Q: The target is ribosomal silencing factor RsfS: MAAKKKVTLGKTITGKEKALKILSFALGKKAQDPIIIDIRSLSHFCDYFILCSGTSQRHARAIYEEVIKSSKKNKIGIHHCENDSSSSWLLVDYYDIIMHIFTEESREFYGIERLWREAKRIRIPKKVLGNTEFNS
The starting nanobody, numbered sequentially, is: QVQLQESGGGLVQPGGSLRLSCAASGSTSGIVSMGWYRQDPGKGRELVALINWLGLTRYAGSVKGRFTISRDNAKNTVYLEMSSLKPEDTAVYYCNARAFDDSGRAENFWGQGTQVTVSS

Predicted structure:
Amino acid sequence: MAAKKKVTLGKTITGKEKALKILSFALGKKAQDPIIIDIRSLSHFCDYFILCSGTSQRHARAIYEEVIKSSKKNKIGIHHCENDSSSSWLLVDYYDIIMHIFTEESREFYGIERLWREAKRIRIPKKVLGNTEFNS
Amino acid sequence: QVQLQESGGGLVQPGGSLRLSCAASGSTSGIVSMGWYRQDPGKGRELVALINWLGLTRYAGSVKGRFTISRDNAKNTVYLEMSSLKPEDTAVYYCNARAFDDSGRAENFWGQGTQVTVSS
Repeated sequence: MAAKKKVTLGKTITGKEKALKILSFALGKKAQDPIIIDIRSLSHFCDYFILCSGTSQRHARAIYEEVIKSSKKNKIGIHHCENDSSSSWLLVDYYDIIMHIFTEESREFYGIERLWREAKRIRIPKKVLGNTEFNS
Repeated sequence: QVQLQESGGGLVQPGGSLRLSCAASGSTSGIVSMGWYRQDPGKGRELVALINWLGLTRYAGSVKGRFTISRDNAKNTVYLEMSSLKPEDTAVYYCNARAFDDSGRAENFWGQGTQVTVSS
């Protein structure tokens, strides 16, 4: 019986594990106020949203660039990126996961967390949050 | 897909008033904000006013107190009431909607633009 070998063949990182890894890239660039929203019961177009904030447009862009760089380095496929210079809302699309990177002001204004209020949030382990969690 | 139809532009004297309208049609359930940007020839578009899906508003500093954005939810239409108009308000005004598409991305949709000219 070779069931353990089959589990490792052809499998890529998916689901919650993938979302947490992608979030860790953003946290490495000091992304603020991270949440992960499970939208599977409310939508068929993807499984999870990751939301986080930069303290400025420049910081949000730095997070965005780091997330893309680290995703490629870790062989996590990116489908599409939106980098609209006229808005403070950046997006990285991984097919099953969409990462949203906002400035703090844009996050409050668009209010997409409240739009998806019925969706469950995924608990982010303190280990993933790292040193940023313990600053209070 | 979201389609935006603008109306209400025109020529007006300084100190005058205009009302712009923008009707949204198509796949409107994913809209998270609507509003207005304006553009001078040879320049980029600048924010004028936004209204989000909860009715919260945001204005450029240059129009605050003179312009008011509002939304008629039943008609999927936003309005820009412009008063105390100045020559520097002369621009092409574009309706904007930010909406989730079928793939879950938030995209910008734009109208054709409507000219507002403020001169004596």

A: All structures and binding outcomes here are computed predictions, not measurements.

Q: How does L54T+R105Q affect the favourability of binding?

A: It is predicted to stay about level, so the starting design remains the template. In CDR2, Thr54 loses leucine's contact with target Arg114. In CDR3, Gln105 trades a salt bridge to target Asp93 for a hydrogen bond. A new salt bridge from binder Arg98 to target Asp84 may compensate.

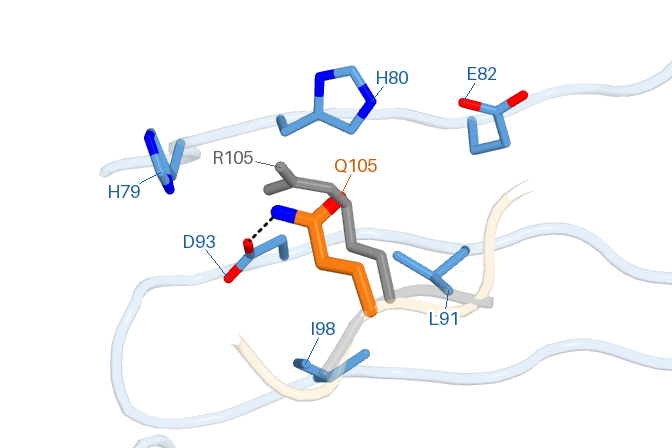
R105Q near target His80 and Asp93, with the old side chain gray, the new orange and target residues blue. Dashes in these pictures mark polar contacts in a single prediction; only those that persist from model to model count as bonds in the text.

Q: Is T57I+F100W+G104A+R105G a weaker or stronger partner?

A: Weaker, by prediction, with no reliable pose. The swaps alter CDR3's Phe100, which lies against target Phe49, Ile112 and Leu115, and remove the arginine pairing with target Asp93. No single swap can be blamed.

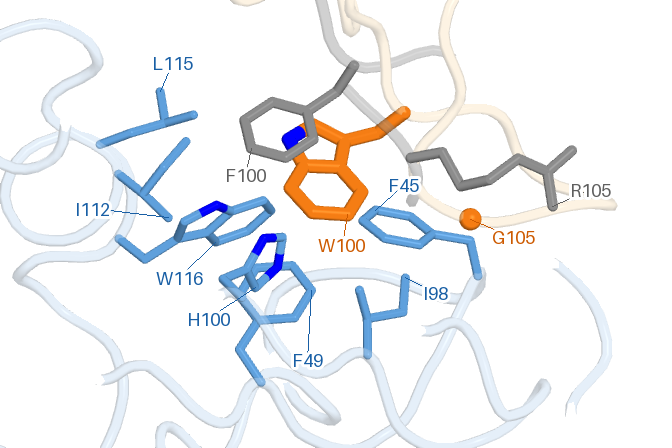
F100W+R105G near target Phe49, Ile112 and Leu115.

Q: Is R98K likely to hurt the interaction?

A: No, it is predicted to help greatly, and this variant becomes the template. CDR3's Arg98 hydrogen-bonds to target Ser87 and rests on Trp89. Lysine keeps target Trp89, adds Tyr110 and forms a salt bridge with Asp84. Its slimmer tip may fit better beside these rings.

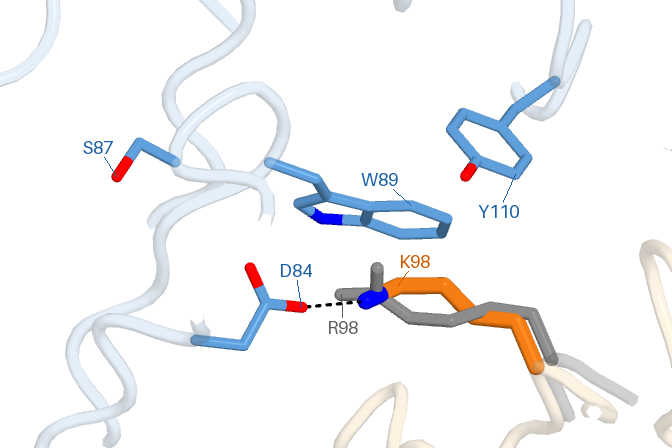
R98K among target Asp84, Ser87, Trp89 and Tyr110.

Q: What does R58Q+K98R+D102Y do to binding?

A: Predicted affinity goes down. Back as arginine, binder position 98 loses target Asp84 and Tyr110, a plausible cause. CDR2's Gln58 still touches target Phe109, and CDR3's Tyr102 gains packing against target Phe45.

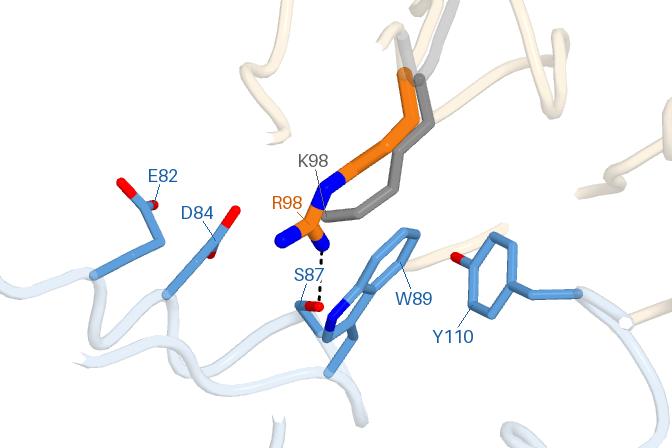
K98R near target Asp84, Trp89 and Tyr110.

Q: Does R58H+K98I+F100V+S103W bind more weakly or strongly?

A: Far more weakly, in the prediction. Binder Ile98 keeps its aromatic neighbours but cannot pair with target Asp84. Binder Val100 touches target Trp116 while losing Phe49, Trp89, Ile112 and Leu115, suggesting it is too small for this hydrophobic patch.

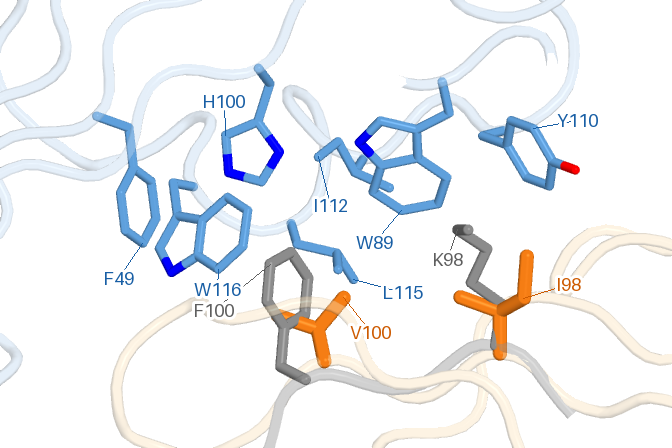
F100V+K98I near target Trp89, Tyr110 and Trp116.

Q: Would S33R+F100L harm the interaction?

A: Yes, severe harm is predicted, and no dependable pose emerges. In CDR1, arginine might crowd target Tyr110 where serine fits, while leucine may fill the space of binder Phe100 poorly.

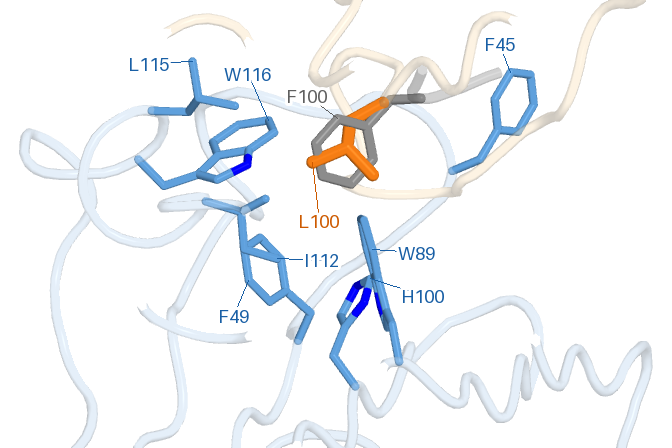
F100L near target Phe49, Trp89 and Leu115.

Q: How does binding respond to L50H+K98F+F100W+S103M?

A: Its predicted strength falls sharply. The swaps replace CDR2's leucine against target Phe109, the lysine paired with target Asp84, and binder Phe100. Without a trustworthy pose, the new contacts are unknown.

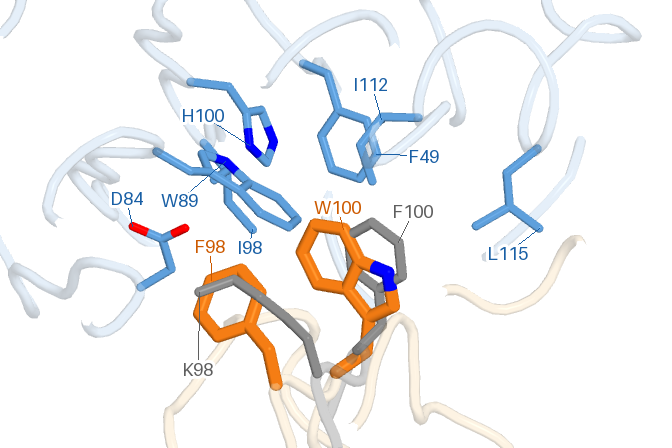
F100W+K98F near target Asp84, Trp89 and Ile112.

Q: Is L54Y+L56F+F100L+D101I weaker or stronger?

A: Much weaker, as modelled, and its placement is uncertain. CDR2 gains bulk near target Arg114 and Phe109, and CDR3 again loses the Phe100 ring, a recurring suspect, though not isolated here.

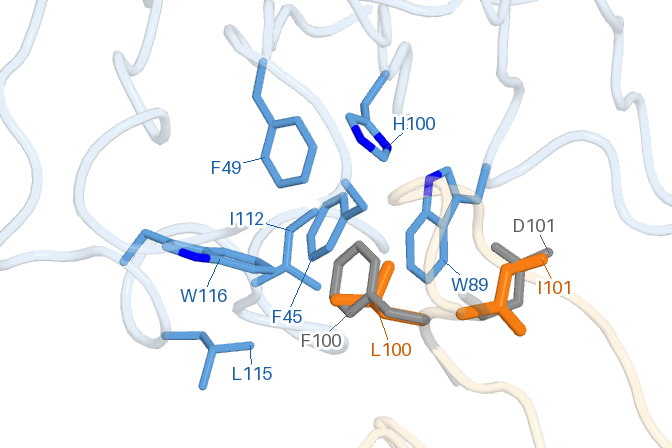
F100L+D101I near target Phe45, Phe49 and Trp89.

Q: Is S33A+N52S+S103G+G104V likely to hurt?

A: No, it is expected to help, and all four swaps enter the template. Binder Ala33 retains target Tyr110, and binder Ser52 keeps the hydrogen bond to target Phe109's backbone. CDR3's Val104 reaches target Cys46, whereas glycine makes little contact. Binder Arg58 and Arg105 gain hydrogen bonds to target Ser106 and His80, respectively. Binder Lys98 loses its salt bridge, so that pairing appears dispensable here.

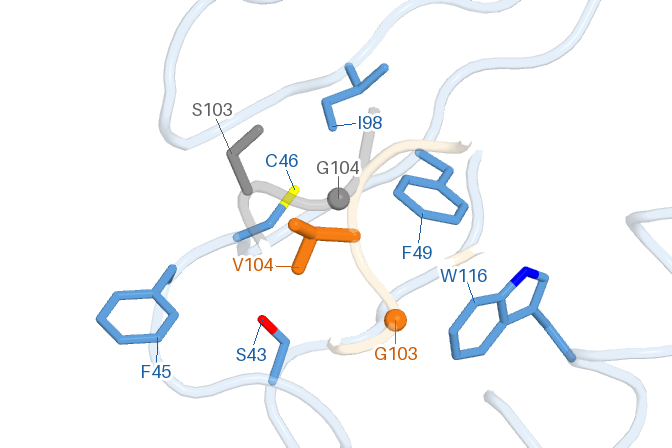
G104V+S103G near target Phe45, Cys46 and Phe49.

Q: How does W53Y+G103L+A106E affect affinity?

A: Computed affinity drops steeply. CDR2's Trp53 hydrogen-bonds to target Tyr110's backbone and lies against Arg114 and Leu115; tyrosine holds none of these, perhaps lacking the indole's shape and donor position. CDR3's Glu106 still touches target Trp89, but binder Lys98 no longer does.

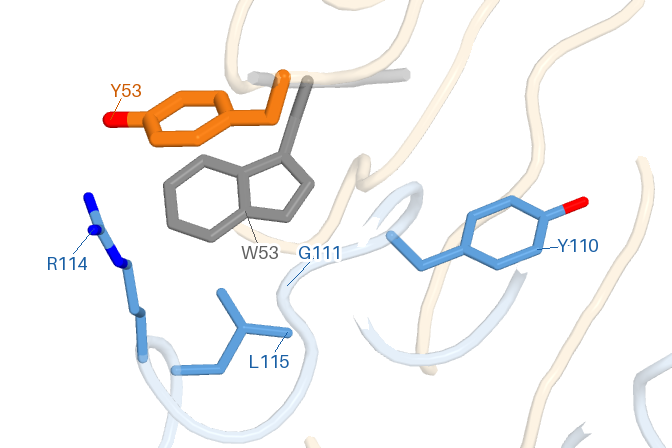
W53Y near target Tyr110, Arg114 and Leu115.

Q: Does T57V+K98M+D102V+G103Y make a weaker or stronger partner?

A: A weaker one is predicted. Binder Met98 preserves packing with target Trp89 and Tyr110, and binder Tyr103 gains target Phe45, while binder Arg105 leaves target Leu91. These contacts do not clearly explain the decline.

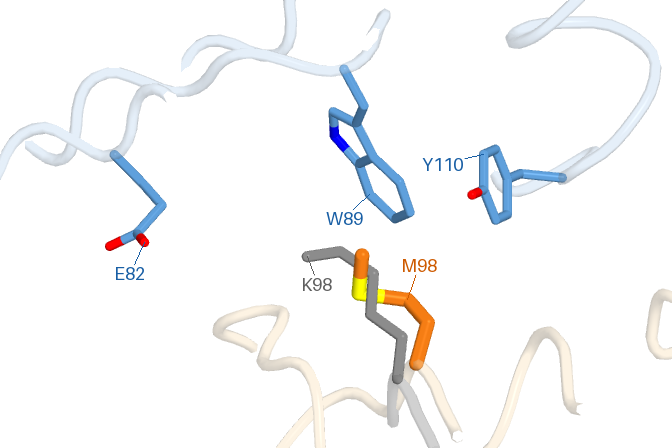
K98M near target Glu82, Trp89 and Tyr110.

Q: Would S52F+R58V+K98I damage binding?

A: Yes, badly, according to the prediction, which settles on no reliable pose. Phenylalanine may be too large where binder Ser52 meets target Phe109's backbone, and valine cannot reproduce binder Arg58's hydrogen bond to target Ser106.

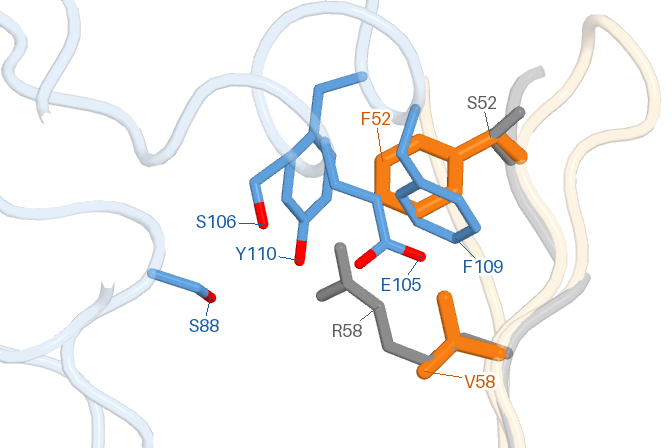
R58V+S52F laid onto the earlier design's pose, near target Ser106 and Phe109.

Q: What happens to the favourability of binding with G30N+V104W+A106P?

A: It is predicted to go up, making this the template. Binder Trp104 exchanges target Cys46 for Leu42, Leu115 and Trp116, a hydrophobic surface that plausibly suits a broad ring. Binder position 106 shifts from target Trp89 to Leu91, and proline may stiffen CDR3. CDR1's Asn30 makes no lasting contact, but framework Tyr37 and Leu47 now engage target Asp84 and Ser86.

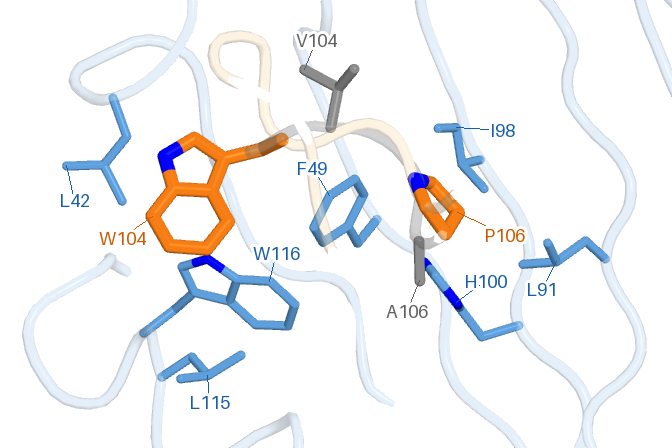
V104W+A106P near target Leu42, Leu91, Leu115 and Trp116.

Q: Is I51K+G103A weaker or stronger?

A: Apparently neither, by prediction, so the template stays. CDR2's position 51 only grazes target Phe109 either way. Binder Ala103 adds target Phe45 and keeps a hydrogen bond to target Ser43, made through the binder's backbone and needing no side chain.

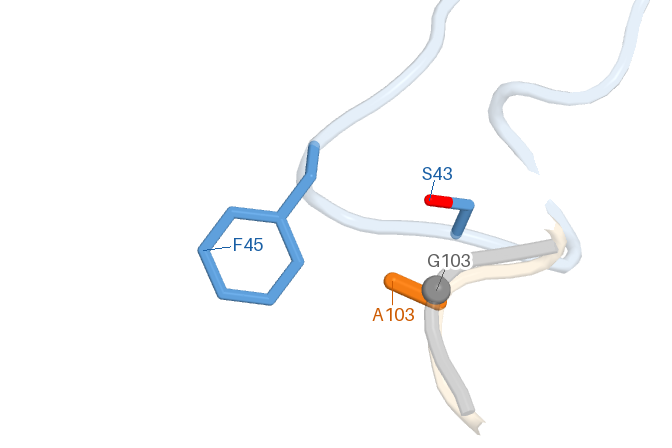
G103A beside target Ser43 and Phe45.

Q: Is I51Y+R58Q+R105K likely to hurt?

A: Yes, weaker binding is expected. Binder Gln58 loses hydrogen bonds to target Ser87 and Ser106. Binder Lys105, though still positive, loses the target's Asp93 salt bridge and Tyr95 contacts, suggesting that arginine's reach and shape matter. Binder Trp53 also disengages.

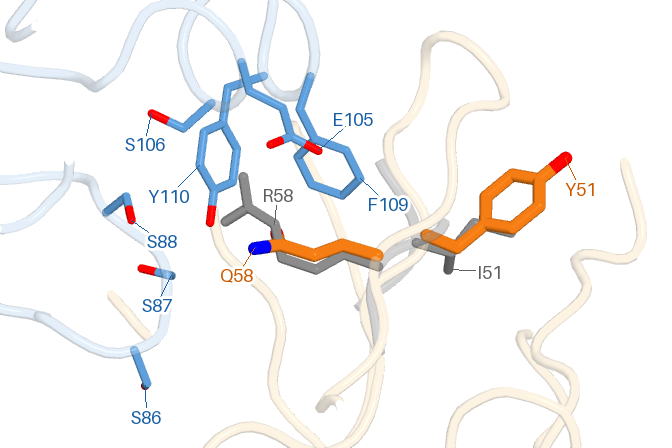
R58Q+I51Y near target Ser87, Ser106 and Phe109.

Q: How does L50A+N108V change affinity?

A: Predicted affinity rises, and both swaps join the template. CDR2's Ala50 still meets target Phe109, and CDR3's position 108 still only brushes target Glu82. The benefit may be indirect: binder Leu47 gains a backbone hydrogen bond to target Ser86, and binder Trp104 and Arg105 reach target Phe49 and Cys46, although binder Arg58 loses its bond to target Ser106.

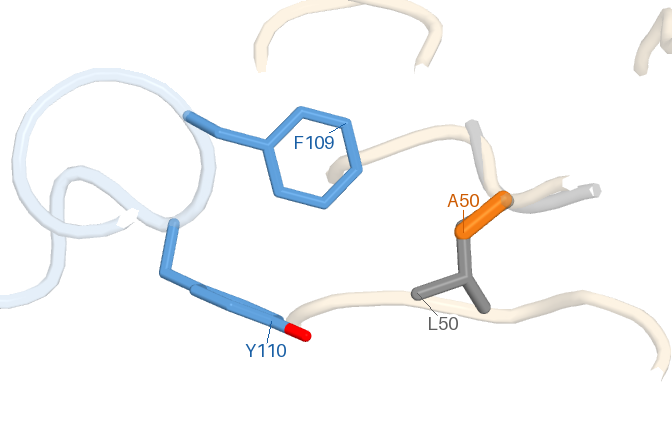
L50A beside target Phe109 and Tyr110.

Q: Is S52Y+W53H+R58T+F100L a weaker or stronger partner?

A: Far weaker, as computed, with no credible pose. It replaces CDR2 side chains that hydrogen-bond to the target's backbone at Phe109, Tyr110 and Ser87, along with binder Phe100. Any of these could contribute.

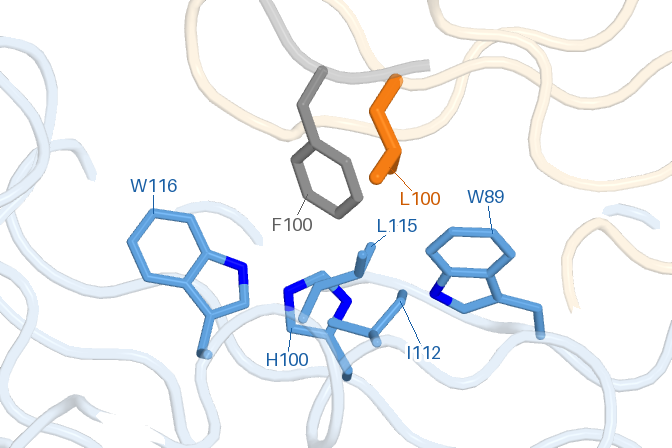
F100L near target Trp89, Ile112 and Trp116.

Q: Would R105V impair the interaction?

A: Yes, it is predicted to. Binder Val105 touches target Leu91 but gives up the Asp93 salt bridge, the Tyr95 backbone hydrogen bond and packing with Cys46 and Tyr95. Framework hydrogen bonds to target Asp84 and Ser86 also vanish. This lone swap suggests the site prefers a long, polar side chain.

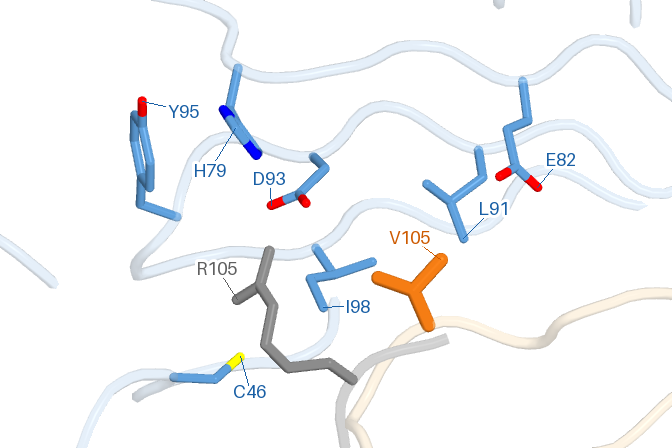
R105V near target Leu91, Asp93 and Tyr95.

Q: Which design comes out best overall?

A: The one carrying G30N+S33A+L50A+N52S+R98K+S103G+G104W+A106P+N108V, predicted to bind far better than the start, with a confidently modelled interface: QVQLQESGGGLVQPGGSLRLSCAASGSTSNIVAMGWYRQDPGKGRELVAAISWLGLTRYAGSVKGRFTISRDNAKNTVYLEMSSLKPEDTAVYYCNAKAFDDGWRPEVFWGQGTQVTVSS

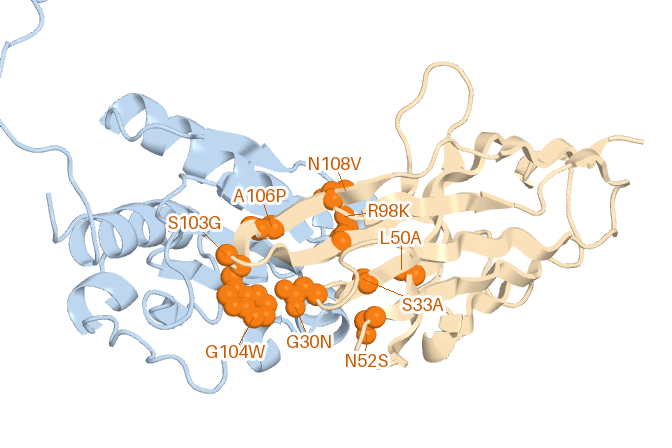
The final complex, with the target pale blue, the binder pale orange and changed side chains as orange spheres.

Q: What does this target want from a binder?

A: The predictions favour aromatic CDR3 residues, Phe100 and Trp104, on the target's hydrophobic surface around Phe49, Trp89, Ile112, Leu115 and Trp116, with binder Pro106 against target Leu91. Particular positive side chains flank them: Lys98 by target Asp84, Trp89 and Tyr110, and Arg105 by target Asp93 and Tyr95. Only those two preferences rest on single swaps.

Around target Phe109 and Tyr110, they favour small residues at binder positions 33, 50 and 52, with binder Ser52, Trp53 and Arg58 hydrogen-bonding to the target's backbone. They argue against bulk at 33 or 52, replacing Phe100 or Trp53, arginine at 98, and a short hydrophobic side chain at 105.